# Editing a minibinder against an ArsR family transcriptional regulator

Our target was an ArsR family transcriptional regulator.

Target sequence: MITFKYGEALVWAVRDPERSRIIRLLAERRAHVSDIEQELGIPAHRVVSHLELLASVNLVEHTVTADTYPEYTVSRSMRPLINNYLAIGTQQTGENYPRARS

Starting binder sequence: NSDSDFEFLKSLADDMEFLLKPAKELSKELPGDKEILKEVKNLEKAAKKVIKKVRSSPEYSEELEKEALKVTKKVIKLFRKIKKKVKNQ

In silico complex, binder last:
């Protein structure tokens, strides 16, 4: 299935700094909502909202085990695009991506 | 109330607007589905109202965030529904 405008969804998704941090984490390993909340300091209800959006545009996917807690990771089909984006970002000096002022 | 709370709220408005665009485009592949086309129209109207409230708000409001989250979830759900219907035709 072709995602709408390939990289458009990724570019849009990473404009939110919390979503960008979530994508970086899920590119490295699988994680539950609680893992993301604890490691990134993002309230669980915001993590859930971000993940629902990311899943709706095929950037992340999840599995449900017999224990029923979803485990998330970056989408297999979108991984090359996500890896290219993250490779560009790893050349920065370790600063978080700048946010627009409100 | 922190800067991150207000940024999340503003991001919800952007997300609704961003996702409604492909949802509307994809719904055109279901020209005979009057219920879906009506749902898209009604949800777009509701989302525009909330987006306007969020973008005109001078400060974070927990009540506004709850309203925006509720509509954002509906937009995501509708987009999923449309994708599923298109795949199944």
């Amino acid at each position: 299935m072709i995602t709408f405008k390939y990289g458009e969804a990724l570019v849009w998704a990473v404009r939110d700094p919390e979503r960008s941090r979530i994508i970086r984490l899920l590119a490295e390993r699988r994680a539950h909502v609680s893992d993301i909340e604890q490691e990134l300091g993002i309230p669980a209800h915001r993590v859930v909202s971000h993940l629902e959006l990311l899943a709706s545009v095929n950037l992340v996917e999840h599995t449900v085990t017999a224990d029923t807690y979803p485990e998330y990771t970056v989408s297999r089909s979108m991984r090359p695009l996500i890896n290219n984006y993250l490779a560009i970002g790893t050349q920065q000096t370790g600063e978080n991506y700048p946010r627009a002022r409100s | 109330n922190s800067d991150s709370d207000f940024e999340f709220l503003k991001s919800l408005a952007d997300d609704m607007e961003f996702l409604l665009k492909p949802a509307k485009e994809l719904s055109k592949e279901l020209p005979g589905d009057k219920e879906i086309l009506k749902e898209v129209k009604n949800l777009e109207k509701a989302a525009k109202k909330v987006i306007k409230k969020v973008r005109s708000s001078p400060e974070y409001s927990e009540e506004l965030e709850k309203e925006a989250l509720k509509v954002t979830k509906k937009v995501i759900k509708l987009f999923r529904k449309i994708k599923k219907k298109v795949k199944n035709q």

Every structure and every effect on binding described here came from a computed prediction, not from a laboratory measurement.

## L12I and E65G

We begin with L12I and E65G, a variant predicted to fall far short of its parent, meaning the best design so far, here the starting one. In the parent, binder L12 on helix 1 only grazed target S49, while binder E65 on helix 3 hydrogen-bonded to target H45.

The variant could not be placed reliably on the target. Glycine cannot make that side-chain bond and tends to destabilize helices, but the branching of isoleucine may also have mattered. Neither edit was kept.

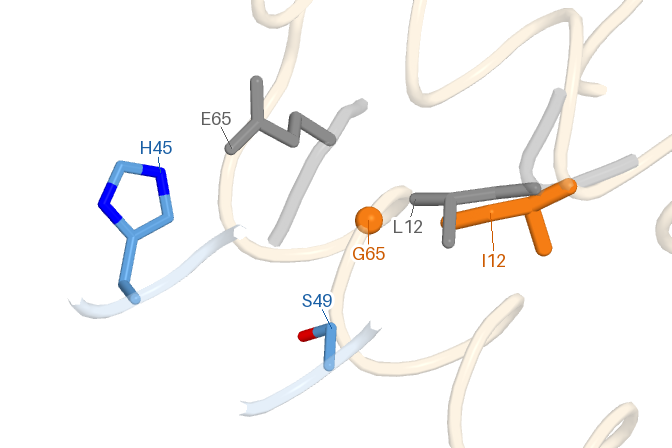
L12I and E65G beside target H45 and S49, with old side chains in gray, new ones in orange and target residues in blue. These views use one predicted model apiece and draw its polar contacts as dashes; the text counts only contacts that most of the models share.

## S4Q and L69E

Next came S4Q with L69E, which made essentially no difference to predicted complex formation. Binder S4, on helix 1, had hydrogen-bonded to target R46, whereas glutamine only brushed it. On helix 3, binder L69 had lightly touched target H45 and S49; glutamate there hydrogen-bonded to S49, and binder E65 gained a salt bridge to target R46. Polar gains and losses may have balanced out, and the parent stayed.

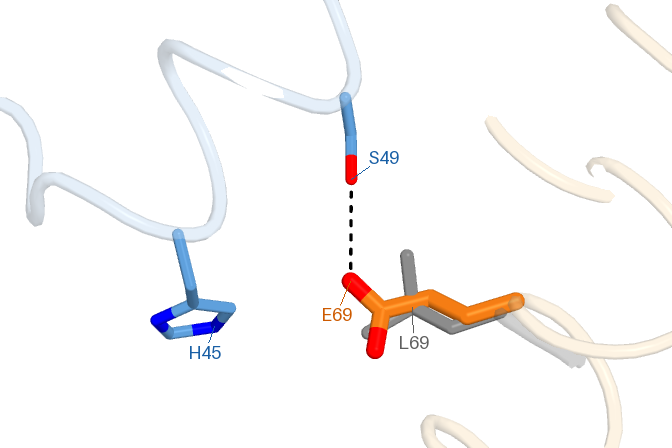
L69E with target H45 and S49.

## S4A and L19K

For predicted binding, S4A with L19K was very harmful. Both sat on helix 1, where binder S4 had bonded to target R46 and binder L19 had rested against target L53. No dependable arrangement of the complex emerged. Alanine lacks serine's hydroxyl, and lysine brings a charge to a greasy contact. Since the previous variant had tolerated losing the serine bond, L19K seemed the likelier cause, though it was not tested alone.

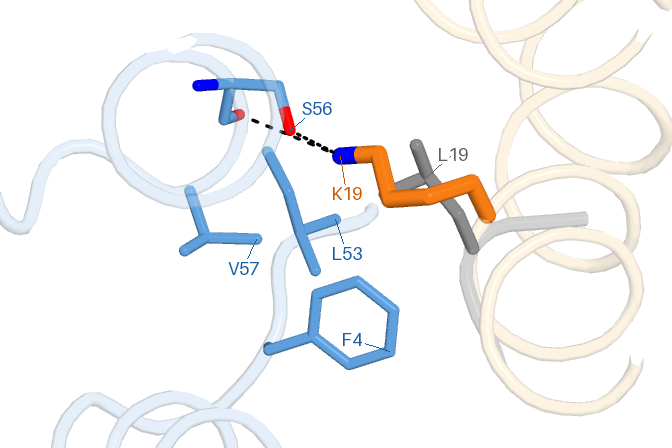
L19K with target F4, L53, S56 and V57.

## K10Q and I76R

The variant carrying K10Q and I76R was expected to bind about as tightly as the parent. Binder position 10, on helix 1, made no lasting target contact either way. On helix 3, binder I76 had lain against target E52 and L53. Arginine instead lay along target E52 and S56 and formed a salt bridge with E52, while binder F79 lost its contact with S56. The new charge pair perhaps just repaid the lost packing, and the edits were not carried forward.

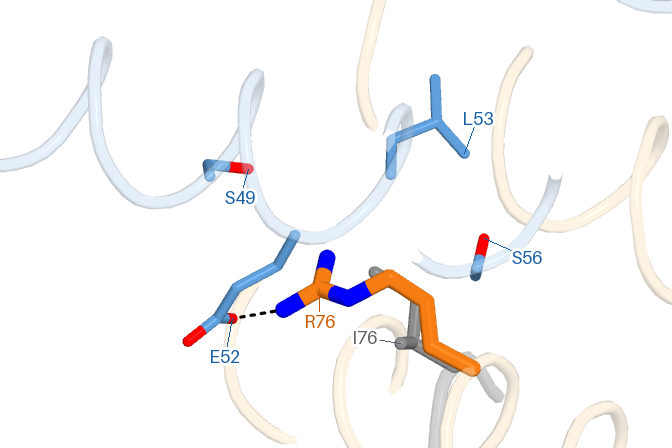
I76R with target S49, E52, L53 and S56.

## K87A

K87A was predicted to leave the binder better able to bind the target. This position lay near the end of helix 3, and neither lysine nor alanine held a contact with the target, so the contacts did not explain the gain. Alanine's preference for helices was one possible reason. This variant became the parent.

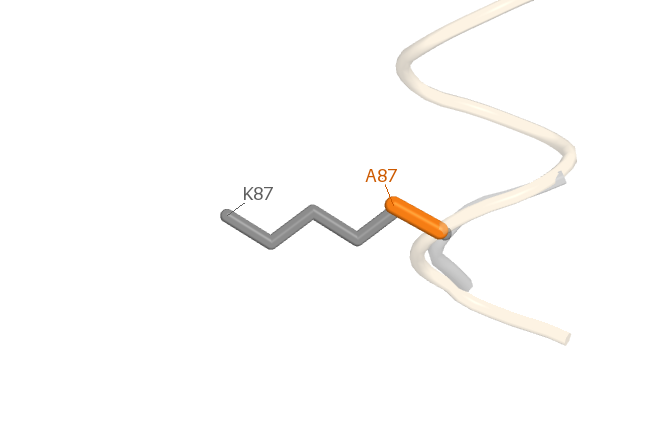
K87A, with no target residue near enough to be drawn.

## D15A and R80M

With D15A and R80M, the binder outperformed its new parent in the prediction. Binder D15, on helix 1, had formed a salt bridge with target R19 while lying against target L53. Alanine gave up the bridge and nestled against target W12 and L53. On helix 3, binder R80 had made no persistent contact, whereas methionine settled onto target S56.

Elsewhere, binder L19 regained its original contact with target L53, and binder S11 lost a hydrogen bond to target D16. Nonpolar packing may have been worth more here than those polar links, although we cannot divide the credit between the edits. Both joined K87A in the parent.

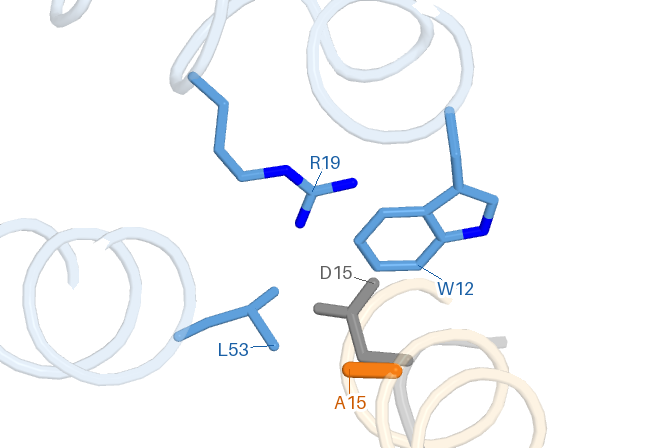
D15A with target W12, R19 and L53.

## N42D

N42D had no real consequence for modelled complex formation. Binder position 42 sat on helix 2 and engaged the target neither as asparagine nor as aspartate. A salt bridge that the parent made between binder K73 and target E52 disappeared, which suggested that this bridge was dispensable. The parent was retained.

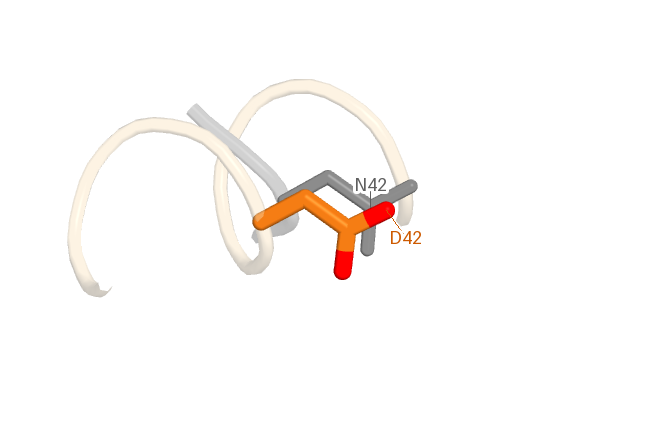
N42D, with no target residue close enough to show.

## E7R and E35K

For binding to the target, E7R with E35K was predicted to do great harm. Neither binder E7 on helix 1 nor binder E35 on helix 2 had held a target contact. The new arginine formed a salt bridge with target E18 and the lysine found no partner, but the whole binder sat differently. Reversing both charges may have favored a poorer arrangement, so a new salt bridge was no guarantee of progress. The pair was dropped.

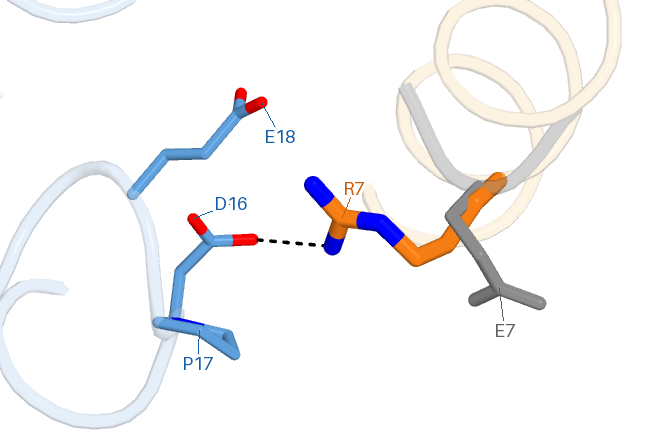
E7R with target D16, P17 and E18.

## F18A and P22S

The F18A and P22S variant was expected to bind far more loosely than the parent. On helix 1, binder F18 had pressed against target F4 and W12, and binder P22 against that same F4. Afterward the binder docked differently, with its A18 against target N84 and Y85 and its S22 hydrogen-bonded to N84. Removing both rings probably took away the nonpolar surface that matched the target's aromatic patch. The parent stood.

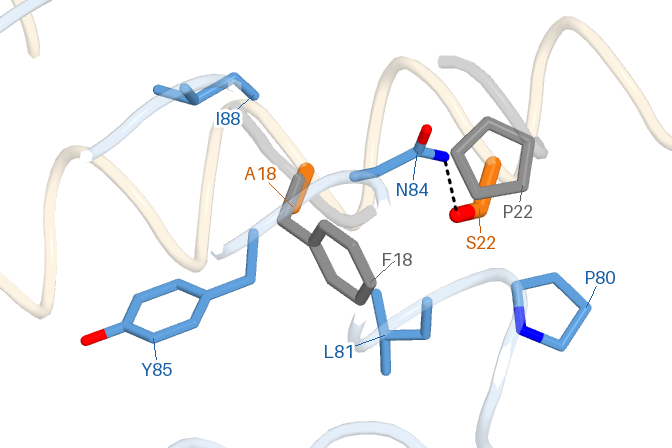
F18A and P22S with target P80, L81, N84, Y85 and I88, the old binder laid onto the new pose.

## S61D

S61D was predicted to leave the binder just as able to bind the target. This binder residue lay in a loop and had no regular target partner before or after. Binder F18 picked up a contact with target A9, to no evident benefit. As with N42D, an extra negative charge away from the interface seemed tolerated, but it was not kept.

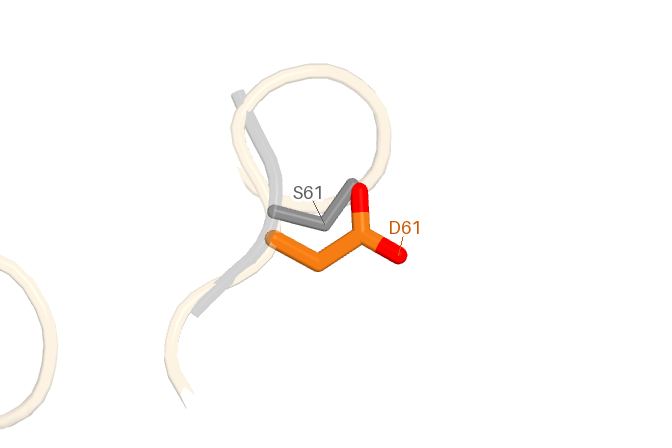
S61D, with no target residue within drawing distance.

## P22G

With P22G alone, the binder was computed to underperform the parent. Glycine at this helix 1 position lost the proline's contact with target F4, and binder L19 came away from target L53. There were gains as well: binder S11 and K83 hydrogen-bonded to target D16 and N58, respectively, and binder F18 reached target A9. These apparently could not make up for the lost nonpolar contacts, or perhaps for glycine's flexibility, and proline stayed.

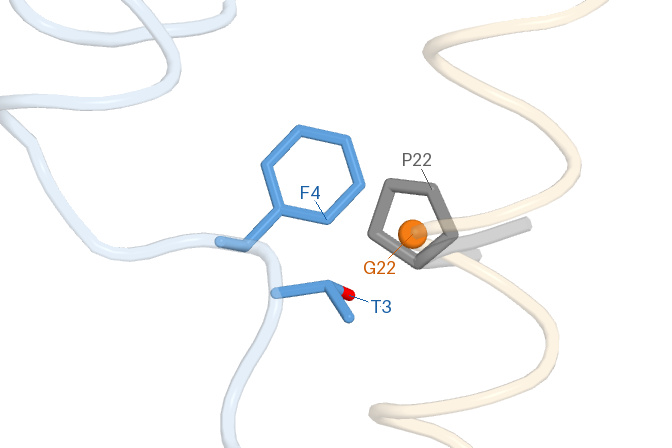
P22G with target T3 and F4.

## L19M and L69Q

L19M with L69Q brought a large loss in predicted complex formation. Binder L19 had sat snugly against target L53, whereas methionine only skimmed target L53 and S56. Glutamine at binder position 69 replaced light touches on target H45 and S49 with a hydrogen bond to S49, and binder S11 bonded to target D16.

Recall that glutamate at position 69 had made a similar bond in a variant that held level. That pointed toward leucine's shape at position 19 as the important loss, without proving it. Both edits were discarded.

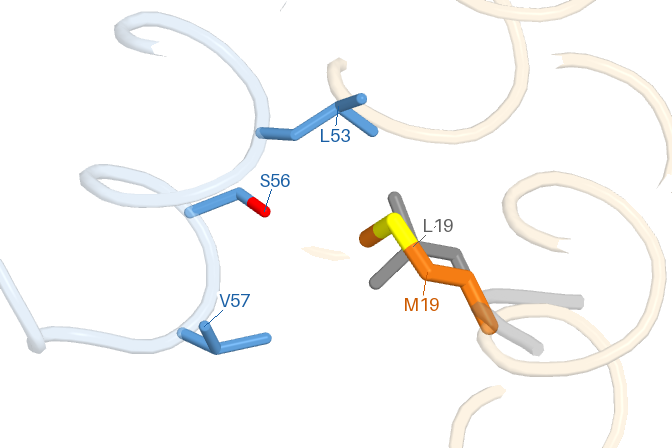
L19M with target L53, S56 and V57.

## S11P and F18K

For modelled binding, S11P with F18K was severely damaging. In the parent, binder S11 had made only glancing contact with target D16, R19 and H50, while binder F18 lay against target F4 and W12. The variant gave no trustworthy placement from which to read new contacts. Proline could have distorted helix 1, and lysine was presumably a poor substitute for a ring among aromatic neighbors. Either might have sufficed, and neither was kept.

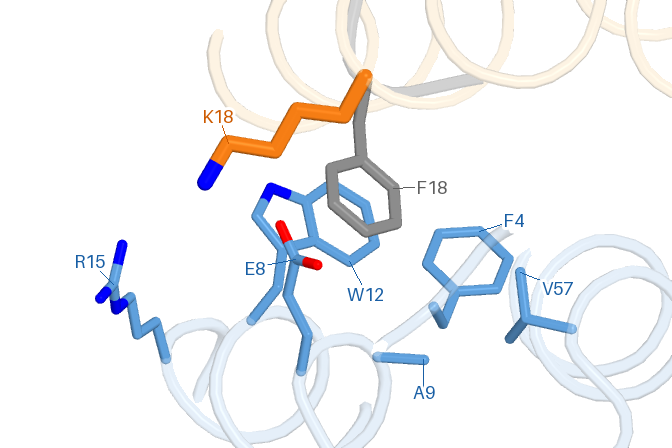
F18K with target F4, E8, A9, W12, R15 and V57, the variant laid onto the parent's pose.

## D14L and P22L

The variant with D14L and P22L, both on helix 1, was expected to hold the target much less tightly than the parent did. Binder position 14 only brushed target W12, whether aspartate or leucine. At binder position 22, proline's close contact with target F4 gave way to faint touches on target F4 and V57.

The changes spread. Binder F18 left target F4 and met target E8, binder L19 lost target L53, and binder K73 lost its bridge to target E52, although binder S11 gained hydrogen bonds to target D16 and R19. Replacing proline may have altered how the helix met the nonpolar patch, but D14L could have contributed. The parent remained.

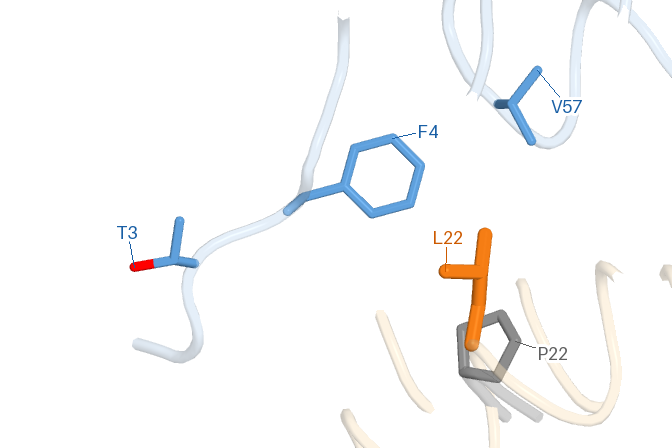
P22L with target T3, F4 and V57.

## D14E

D14E was predicted to leave the binder far less able to bind the target. Binder D14 had only grazed target W12; glutamate held no consistent contact, and the binder adopted a different pose. So small a local change did not explain so large a loss from an edit that preserved the charge. Aspartate was retained.

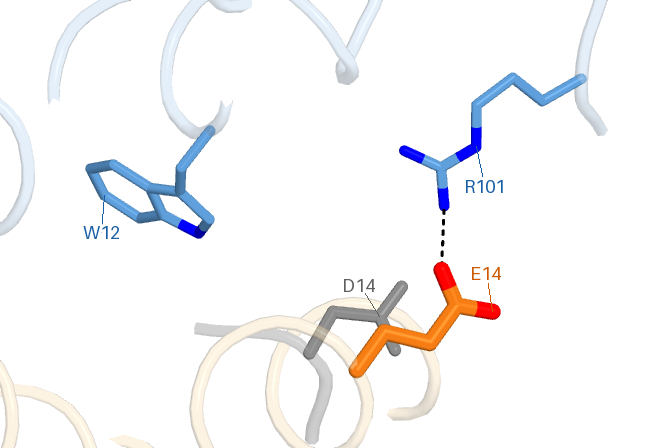
D14E with target W12 and R101.

## M80Y

With M80Y, the binder performed far below the parent in the prediction. Binder M80, on helix 3, had rested on target S56, and with tyrosine there the complex had no reliable arrangement. Arginine and methionine, both flexible and unbranched, had each been accommodated at this position, so the rigid, bulky ring may have been too hard to fit. Methionine stayed.

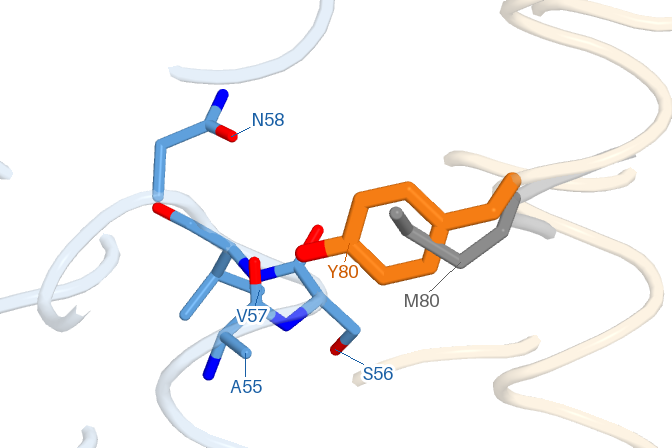
M80Y with target A55, S56, V57 and N58, the variant laid onto the parent's pose.

## D15A, R80M and K87A together

The best design overall carried D15A, R80M and K87A. It was predicted to bind far better than the starting design, and its interface was modelled with confidence.

Final binder sequence: NSDSDFEFLKSLADAMEFLLKPAKELSKELPGDKEILKEVKNLEKAAKKVIKKVRSSPEYSEELEKEALKVTKKVIKLFMKIKKKVANQ

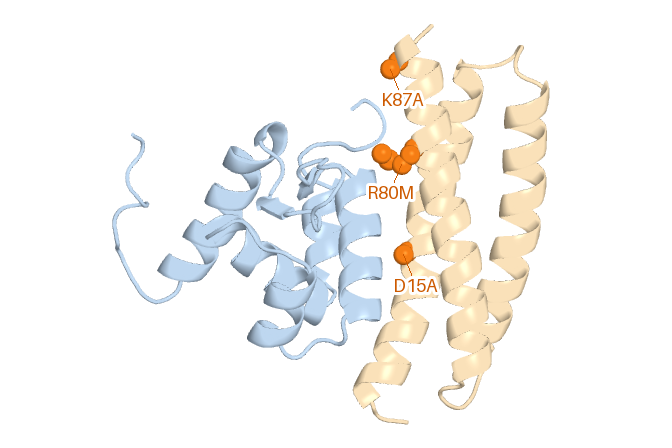
The whole final complex, with the target in pale blue, the binder in pale orange and the side chains that differ from the start as orange spheres.

So what did this target want from a binder? The predictions favored close nonpolar contact with target F4, W12 and L53. Binder helix 1 supplied it through a small A15, an aromatic F18, a branched L19 and a compact P22, with binder L26 reaching target I2. From helix 3, binder I76 met target E52 and L53, binder F79 met target F4 and S56, and the flexible binder M80 also lay on S56. Alanine was favored at binder position 87 without a steady contact.

Around this patch, binder F8 lay against target R46, S49 and H50, and polar side chains completed the interface: binder S4 and D5 with target R46, binder E65 with target H45, binder K73 with target E52, and binder K83 with the backbone of target S56.

The predictions went against glycine at binder position 22, tyrosine at 80 and glutamate at 14, each tested alone. They also disfavored every pair that replaced binder F18, L19 or P22, as well as L12I with E65G and the double charge reversal of E7R with E35K. No variant that added a hydrogen bond or salt bridge beat its parent, so the predictions favored preserving the nonpolar fit over adding polar links.